Side chains at the interface of a minibinder and a polyketide cyclase family protein

A site rich in aromatic and aliphatic side chains, with charged groups among them, poses a problem of fit: a binder must cover oily surface without crowding it or stranding a polar group away from water. Here the site belongs to a Litoreibacter protein of the polyketide cyclase / dehydrase and lipid transport family, and the binder is a 67-residue miniprotein. All structures and binding outcomes below come from computation, and none has been measured.

The target, possibly one domain of the full protein: MTRMTGEVFIALPLDQVFKRYTDARLSAANASVRTKVRFNNIVENGPGTQAVWTFIYPAFKTEMVETVFELDPPHRIASHLQITRVLPLAADELTPGVMPALGYDMREDYSPVFGKLPAEGVMEATFTPDCEGTILHVATEMRLGGWSRISGWFMSRSKRPPLQAELEAFRDRMEARTGED

The starting binder: SGGLWFFRQETPEAMIKSAEELIEEVDKLLDEVDEDDDERREELEEQKAIVKLILFSAKIELAIQQQ

Predicted starting complex, target first:
Amino acid sequence: MTRMTGEVFIALPLDQVFKRYTDARLSAANASVRTKVRFNNIVENGPGTQAVWTFIYPAFKTEMVETVFELDPPHRIASHLQITRVLPLAADELTPGVMPALGYDMREDYSPVFGKLPAEGVMEATFTPDCEGTILHVATEMRLGGWSRISGWFMSRSKRPPLQAELEAFRDRMEARTGED
Amino acid sequence: SGGLWFFRQETPEAMIKSAEELIEEVDKLLDEVDEDDDERREELEEQKAIVKLILFSAKIELAIQQQ
């Protein structure tokens, strides 16, 4: 069981921060990694929306299912998360020239390499007004099968907790867009 | 919503160094596994395979940056 938290102040109104973080299409458009999202279903005014996320990395991609089980706009969202697959890149996702030069041939589904796929848990986010901005607090608790040594080792080498770094990147992107709107 | 913290927290160079160090640690642990402890050996080999995939992804990212 791996638990992480992070917290940032964002100099933007509560409703705007909530919408940008919780709307899966907006969140995917603002992600630091190439990200796609599709929906198994959409529930407009309550919990139950199920989104399928695809995160595309240089050598592989992952699929994650998010099911919203609590939604209290503009203050709170909570979701179940399940990482379901680790997949090779499609031909149009490869970087031309670089992949052949490295001898890369990733045609196999890597989900068996990651062992059991009970990489699942809960994400909770809360949004609190503070002065003229918003405090965003995020907590995740994930059960990672054989991953726990690996994730712990990389976190010990990181200069700062990964969730905090992602939240700070989200803040920076949010605040930069205000200047360009 | 979804966090990307697992794979985007460091530069490619730092990720490569970290992954190579972890592979060395896992290999050391594999050398210490009892001959008949197949479960422990399989667990360590699985962890090593995962780290190798991460290492390869970081090497590709570094090569992209050097174009």
């Amino acid at each position: 069981m791996t638990r992480m938290t992070g917290e940032v102040f964002i100099a933007l109104p509560l409703d705007q921060v909530f919408k940008r973080y919780t709307d899966a299409r907006l969140s995917a458009a603002n992600a630091s990694v190439r990200t796609k999202v599709r929906f198994n279903n959409i529930v407009e005014n309550g919990p139950g929306t199920q989104a399928v996320w695809t995160f595309i990395y240089p050598a592989f991609k992952t699929e994650m299912v998010e099911t919203v089980f609590e939604l209290d706009p503009p203050h709170r969202i909570a979701s179940h998360l399940q990482i379901t697959r680790v997949l090779p890149l499609a031909a149009d996702e490869l970087t031309p020239g670089v992949m052949p030069a490295l001898g890369y041939d990733m045609r196999e589904d890597y989900s068996p390499v990651f062992g059991k796929l009970p990489a699942e848990g809960v994400m909770e986010a809360t949004f609190t007004p503070d002065c003229e901005g918003t405090i965003l607090h995020v907590a995740t608790e994930m059960r990672l099968g054989g991953w726990s040594r690996i994730s712990g080792w990389f976190m010990s080498r990181s200069k700062r907790p990964p969730l905090q770094a992602e939240l700070e990147a989200f803040r920076d992107r949010m605040e930069a867009r205000t200047g360009e709107d | 919503s979804g966090g990307l913290w697992f794979f985007r927290q460091e530069t490619p160079e730092a990720m490569i160094k970290s992954a190579e160090e972890l592979i060395e640690e896992v290999d050391k642990l594999l050398d210490e596994v009892d001959e008949d402890d197949d479960e422990r050996r399989e667990e360590l080999e699985e962890q090593k395979a995962i780290v190798k995939l991460i290492l390869f992804s970081a090497k590709i990212e570094l090569a992209i940056q050097q174009q």

Each variant makes mutations in the template, meaning the best binder so far, which is initially the starting one. Mutations carry forward only when a variant becomes the template.

What does tyrosine in place of Phe7 do? This binder loop residue rests against the target's Tyr57, Phe60 and Trp147.

Result: Predicted affinity is about the same. Tyr7 makes no steady contact, but the binder's Leu4 and Phe6 pick up target Tyr57 and Trp147 respectively, which may compensate.

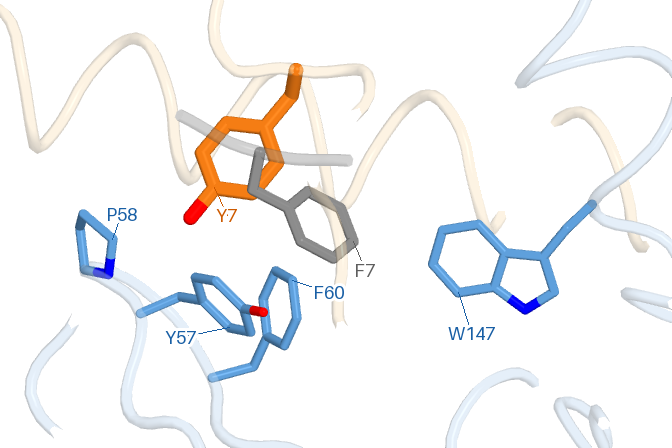
Tyrosine in place of Phe7 near target Tyr57, Phe60 and Trp147, with the old side chain gray, the new one orange and target residues blue. Dashes in these pictures mark polar contacts in a single prediction; a bond that most other predictions lack is treated as absent in the text.

What follows from leucine in place of Ser18 together with isoleucine in place of Ser57? Ser18, in the binder's first helix, touches target Trp153 and Phe154. Ser57, in the second, lies against target Ala59 and Phe60 and hydrogen-bonds to the Ala59 backbone.

Result: Predicted affinity falls sharply, and no reliable placement of the binder emerges. Isoleucine cannot make serine's side-chain hydrogen bond and may crowd the target backbone, though neither mutation is tested alone.

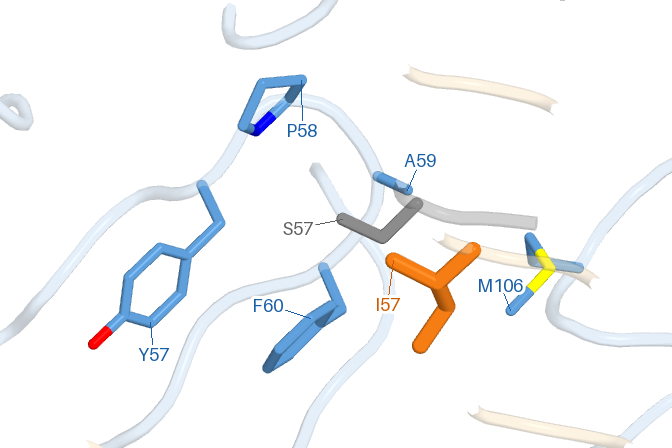
Isoleucine in place of Ser57, with target Pro58, Ala59, Phe60 and Met106.

What if isoleucine in place of Ser57 comes instead with isoleucine in place of Gln67, the binder's terminal residue, which touches target Val98?

Result: This pair is also predicted to impair binding severely, leaving the bound structure uncertain. The shared mutation makes position 57 the likely cause, without proving it.

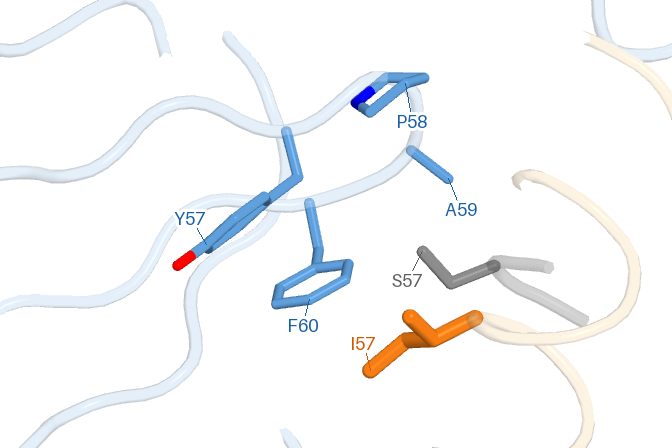
Isoleucine in place of Ser57, beside target Tyr57, Pro58, Ala59 and Phe60.

How does glutamine in place of Glu21 fare? This first-helix glutamate leans on target Trp153 and forms a salt bridge with target Arg157.

Result: Predicted affinity holds steady. Glutamine keeps the tryptophan contact and loses the salt bridge, suggesting that the charge pair contributes little, as is common where water competes.

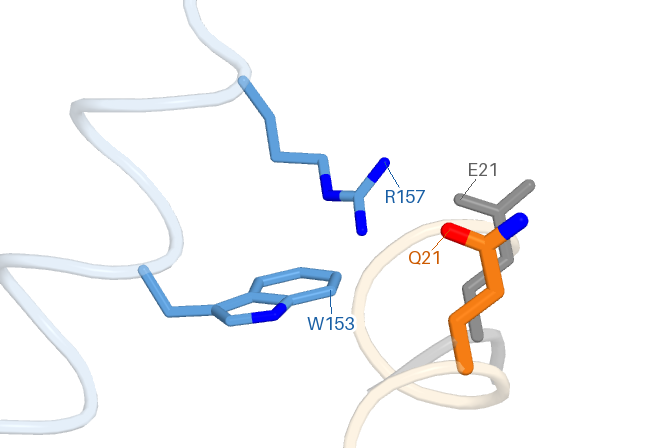
Glutamine in place of Glu21, with target Trp153 and Arg157.

What comes of phenylalanine in place of Leu53 and serine in place of Ala63, both in the second helix? Leu53 sits among target Phe60, Tyr110 and Phe114, while Ala63 only grazes target Val98 and Leu102.

Result: Predicted affinity falls, and the complex cannot be modelled with confidence. A rigid ring may fit poorly in leucine's space, but the serine could also contribute.

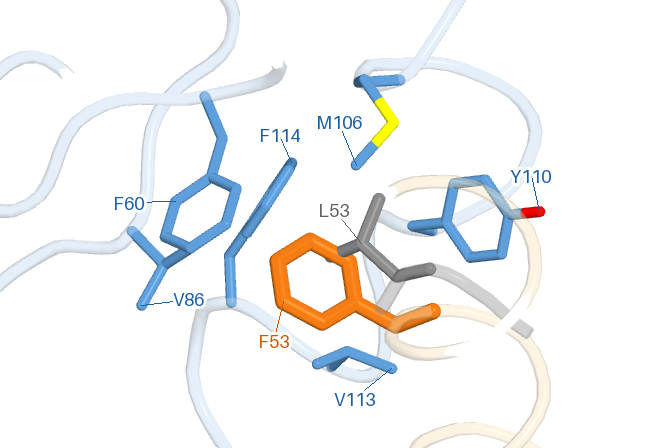
Phenylalanine in place of Leu53, among target Phe60, Tyr110 and Phe114.

What is the effect of phenylalanine in place of Leu4, a loop residue that just brushes target Tyr57 and Glu166?

Result: Predicted binding is essentially unchanged. The ring only skims target Phe55 and Tyr57, so it probably buries little extra surface. Elsewhere, binder Ala63 settles against target Val98.

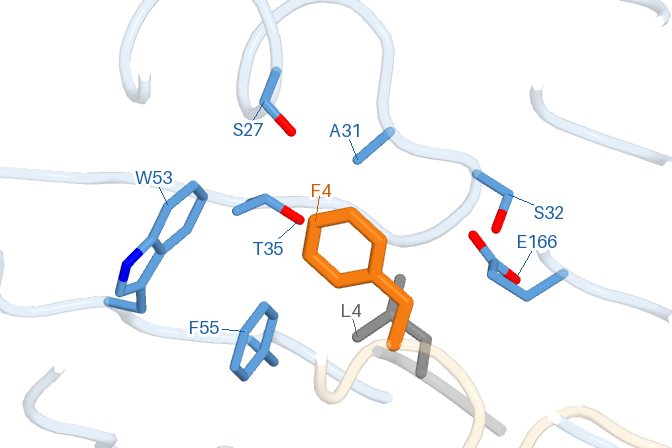
Phenylalanine in place of Leu4, with target Trp53, Phe55 and Glu166.

What happens with alanine in place of Glu10? This loop glutamate hydrogen-bonds to target Ser158 and to the backbone of target Lys159.

Result: Predicted affinity stays level. Both bonds disappear, while binder Trp5 gains contact with target Thr140 and Leu163. The bonds may be worth little more than bonds to water, or the new packing may offset them.

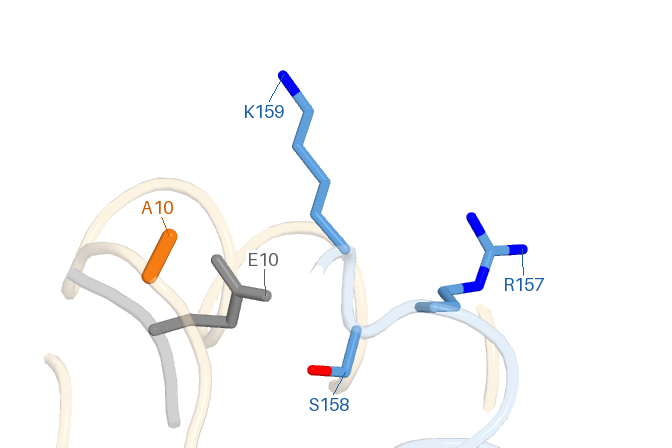
Alanine in place of Glu10, near target Arg157, Ser158 and Lys159.

How do threonine in place of Ile50 and alanine in place of Val51 affect the second helix's hold on the target? Both original residues touch target Ile150, and Ile50 also meets target Val113 and Phe114.

Result: Predicted affinity hardly moves. Thr50 lies against target Trp147 and Ile150, and Ala51 scarcely reaches the latter. Binder Ala19 now meets target Phe154 and binder Glu46 forms a salt bridge with target Lys116, perhaps making up for the smaller side chains.

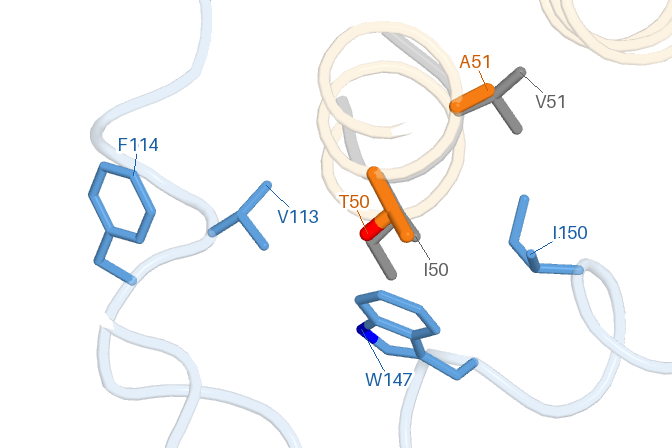
Threonine in place of Ile50 and alanine in place of Val51, with target Val113, Phe114, Trp147 and Ile150.

What about leucine in place of Ser1? The backbone at this end of the binder hydrogen-bonds to target Tyr21 and Ser27.

Result: No clear change in binding is predicted. Leucine keeps the Tyr21 bond and adds packing against target Ala24, Phe39 and Glu66. A chain end may be too mobile to profit from such contacts.

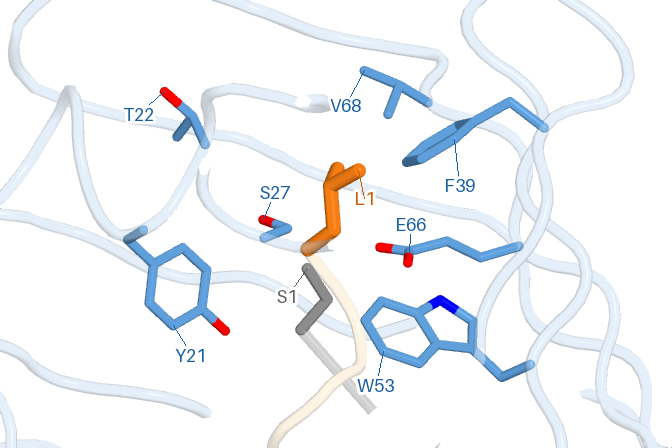
Leucine in place of Ser1, with target Tyr21, Ser27, Phe39 and Glu66.

What do aspartate in place of Ile50 and isoleucine in place of Leu53 do together? Between them, the original residues cover target Phe60, Tyr110, Val113, Phe114 and Ile150.

Result: The pair is predicted to impair binding and gives no dependable bound structure. Since position 50 tolerates neutral threonine, burying a charge is a plausible cost, although the altered branching at position 53 may matter too.

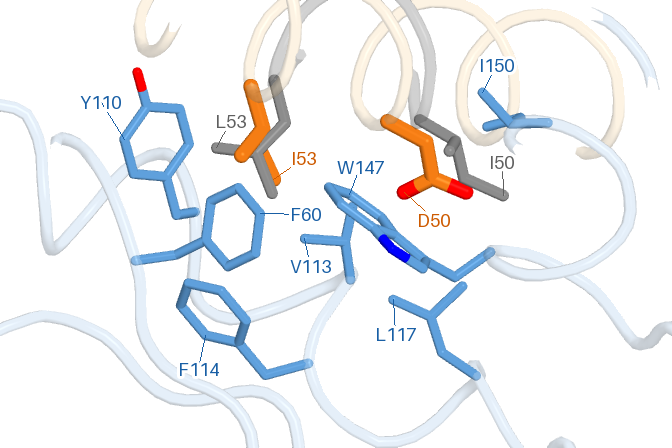
Aspartate in place of Ile50 and isoleucine in place of Leu53, with target Phe60, Tyr110, Phe114 and Ile150.

How does the binder respond to phenylalanine in place of Glu21, the partner of target Trp153 and Arg157?

Result: Predicted affinity is much as before. The ring touches Trp153, the salt bridge goes, and binder Leu22 loses contact with target Ile150. Taken with glutamine, this suggests a permissive position.

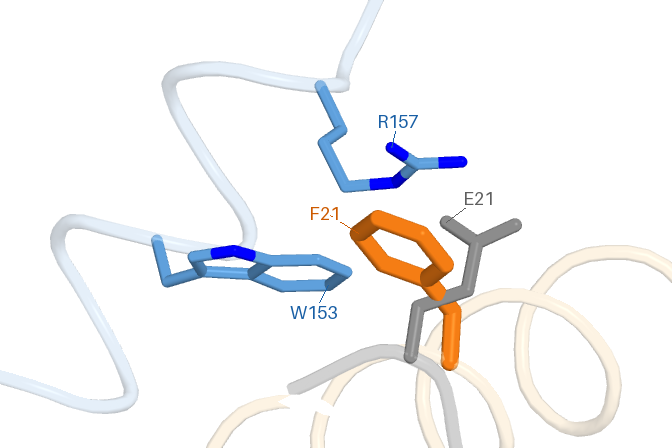
Phenylalanine in place of Glu21, beside target Trp153 and Arg157.

What does a charge reversal do, with glutamate in place of Lys59? This second-helix lysine makes only glancing contact with target Leu102.

Result: The mutation is predicted to be roughly neutral for binding. Glutamate is just as peripheral, so its charge probably faces mostly water.

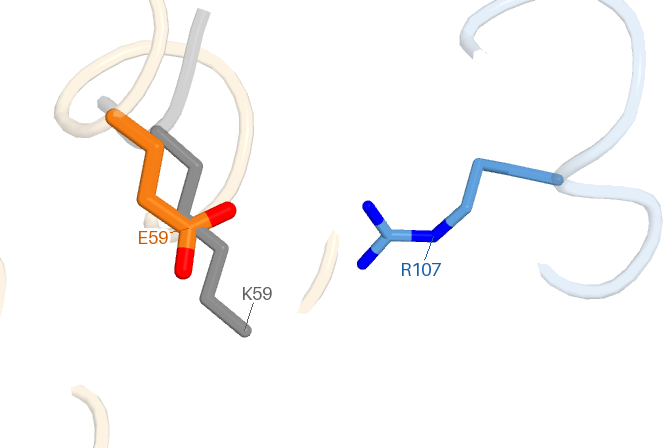
Glutamate in place of Lys59, shown with target Arg107.

What follows from histidine in place of Gln47, a second-helix residue lying against target Arg149 and Ile150?

Result: Predicted affinity remains similar. Histidine touches target Gly146 instead, apparently an even exchange.

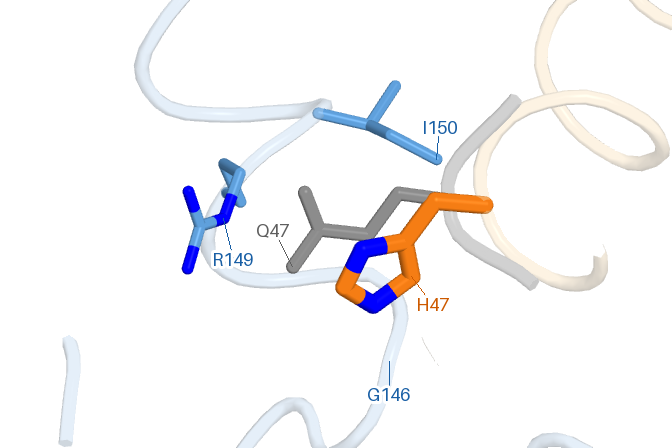
Histidine in place of Gln47, with target Gly146, Arg149 and Ile150.

What happens with phenylalanine in place of Leu22? From the first helix, this leucine contacts target Ile150 and Trp153.

Result: Predicted affinity rises, and this variant becomes the template. Phe22 keeps both contacts and adds target Arg149, so the broader ring probably covers this target helix more fully. Changes elsewhere may help: binder Phe6 gains target Thr2, Met4 and Met142, and binder Arg40 no longer sits near the like charge of Arg149.

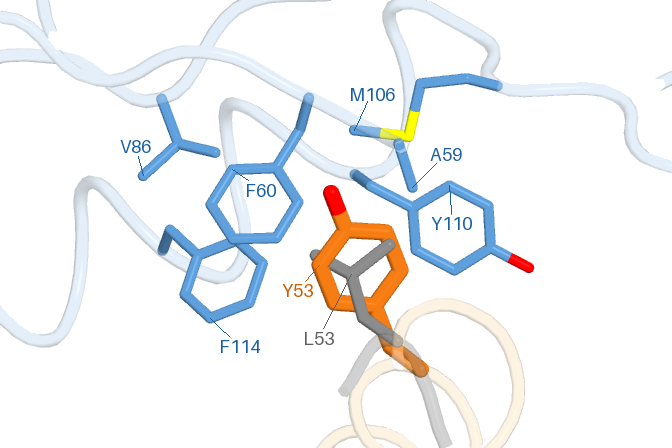
Tyrosine in place of Leu53, among target Phe60, Tyr110 and Phe114.



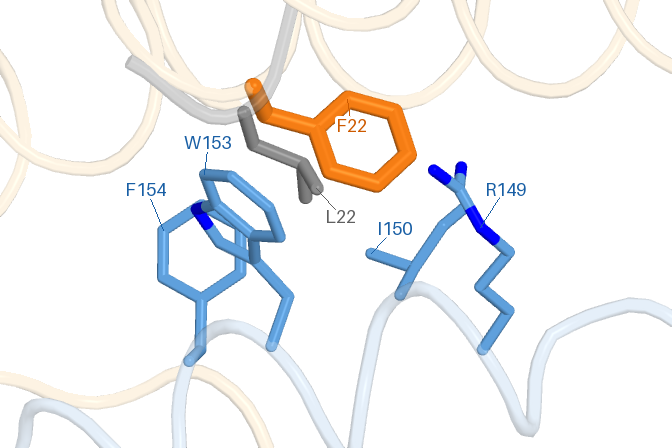
Phenylalanine in place of Leu22, with target Arg149, Ile150 and Trp153.

One variant is tried just before the Phe22 mutation, while the starting binder is still the template. How does it fare, with tyrosine in place of Leu53 and phenylalanine in place of Glu61? Leu53 nestles among target Phe60, Tyr110 and Phe114, and Glu61, on the same helix, hardly reaches target Pro58.

Result: Predicted affinity falls against the starting binder, with no trustworthy arrangement of the complex. Every variant replacing Leu53 loses ground, which suggests a shape-specific fit, though each carries a second mutation.

On the template containing Phe22, what do arginine in place of Gln9 and glutamate in place of Ile60 do? The loop residue Gln9 now hydrogen-bonds to the backbone of target Phe154 and touches target Ser158. Ile60, in the second helix, covers target Pro58, Ala59 and Met99.

Result: Predicted affinity falls steeply, and the binder shifts on the target. Arg9 merely grazes target Glu166, while Glu60 meets target Pro58, Pro100 and Ala101, bonding to the Ala101 backbone. Losing the glutamine's bond and putting a charge on nonpolar surface could each be responsible.

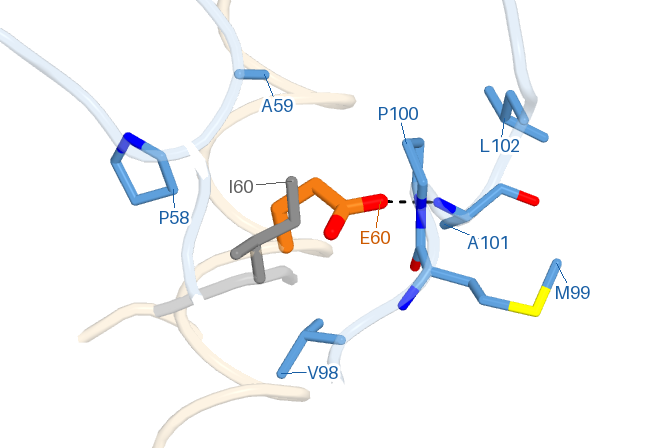
Glutamate in place of Ile60, with target Pro58, Ala59, Met99 and Ala101.

What comes of asparagine in place of Gln47 with methionine in place of Ile50? In this template, Gln47 hydrogen-bonds to target Arg149 and touches target Ile150, and Ile50 contacts target Val113, Trp147 and Ile150.

Result: The pair is predicted to improve binding, and both mutations join the template. Asn47 keeps the glutamine's contacts and adds a hydrogen bond to the backbone of target Gly146. Met50 keeps the isoleucine's and extends to target Phe60 and Val86, probably because it is longer and more flexible. Either or both may account for the gain.

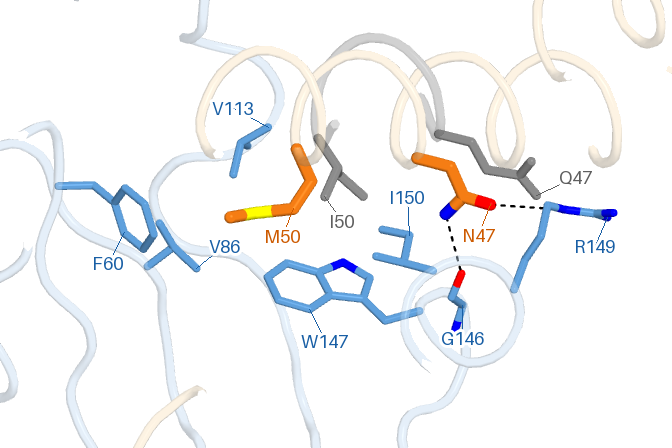
Methionine in place of Ile50 and asparagine in place of Gln47, with target Phe60, Val86, Gly146 and Arg149.

What is the effect of valine in place of Ser18? The serine now touches target Phe154, and its backbone hydrogen-bonds to target Trp153.

Result: Predicted affinity rises, and Val18 enters the template. It preserves both interactions and adds packing against target Arg157, while binder Arg8 gains a salt bridge with target Glu166. A compact nonpolar group seems to fill spare room. Whether leucine could too is unclear, since it appears only alongside a mutation of Ser57.

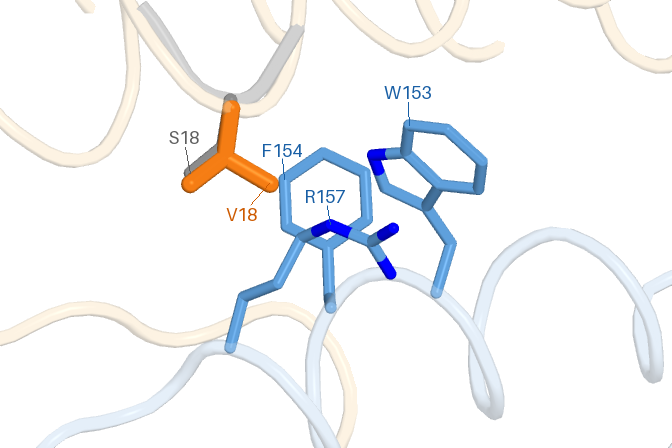
Valine in place of Ser18, with target Trp153, Phe154 and Arg157.

The best design overall carries Val18, Phe22, Asn47 and Met50. Its predicted binding is far better than that of the starting binder, and its interface is modelled with confidence.

Its sequence: SGGLWFFRQETPEAMIKVAEEFIEEVDKLLDEVDEDDDERREELEENKAMVKLILFSAKIELAIQQQ

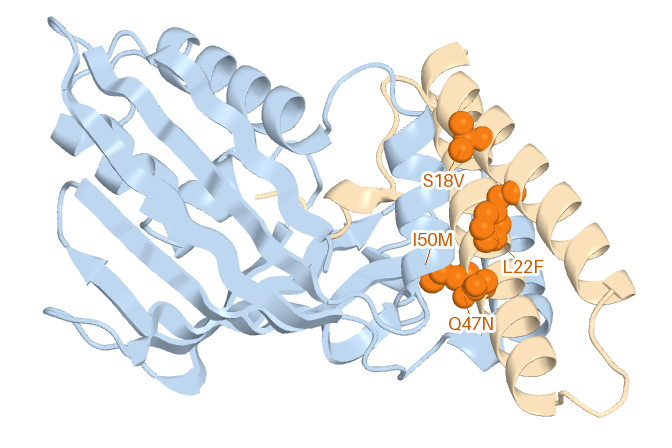
The whole final complex, with the target pale blue, the binder pale orange and side chains that differ from the start as orange spheres.

The predictions favor close nonpolar packing on the target helix bearing Ile150, Trp153 and Phe154, with a compact valine at binder position 18 and an aromatic ring at 22. On the binder's second helix, they favor a short amide at 47, bonded to the target backbone, paired with a flexible methionine at 50 that reaches target Phe60 and Val86. With less certainty, because the evidence comes from paired mutations, they favor keeping binder Leu53 among the target's aromatic rings, Ile60 on nonpolar surface, and Ser57 and Gln9 as hydrogen-bond partners for the target backbone.

The same paired evidence argues against charges at binder positions 9, 50 and 60, rings or altered branching at 53, and a bulky nonpolar group at 57. Positions 1, 4, 7, 10, 21 and 59 tolerate the mutations tried, with no clear gain in predicted affinity.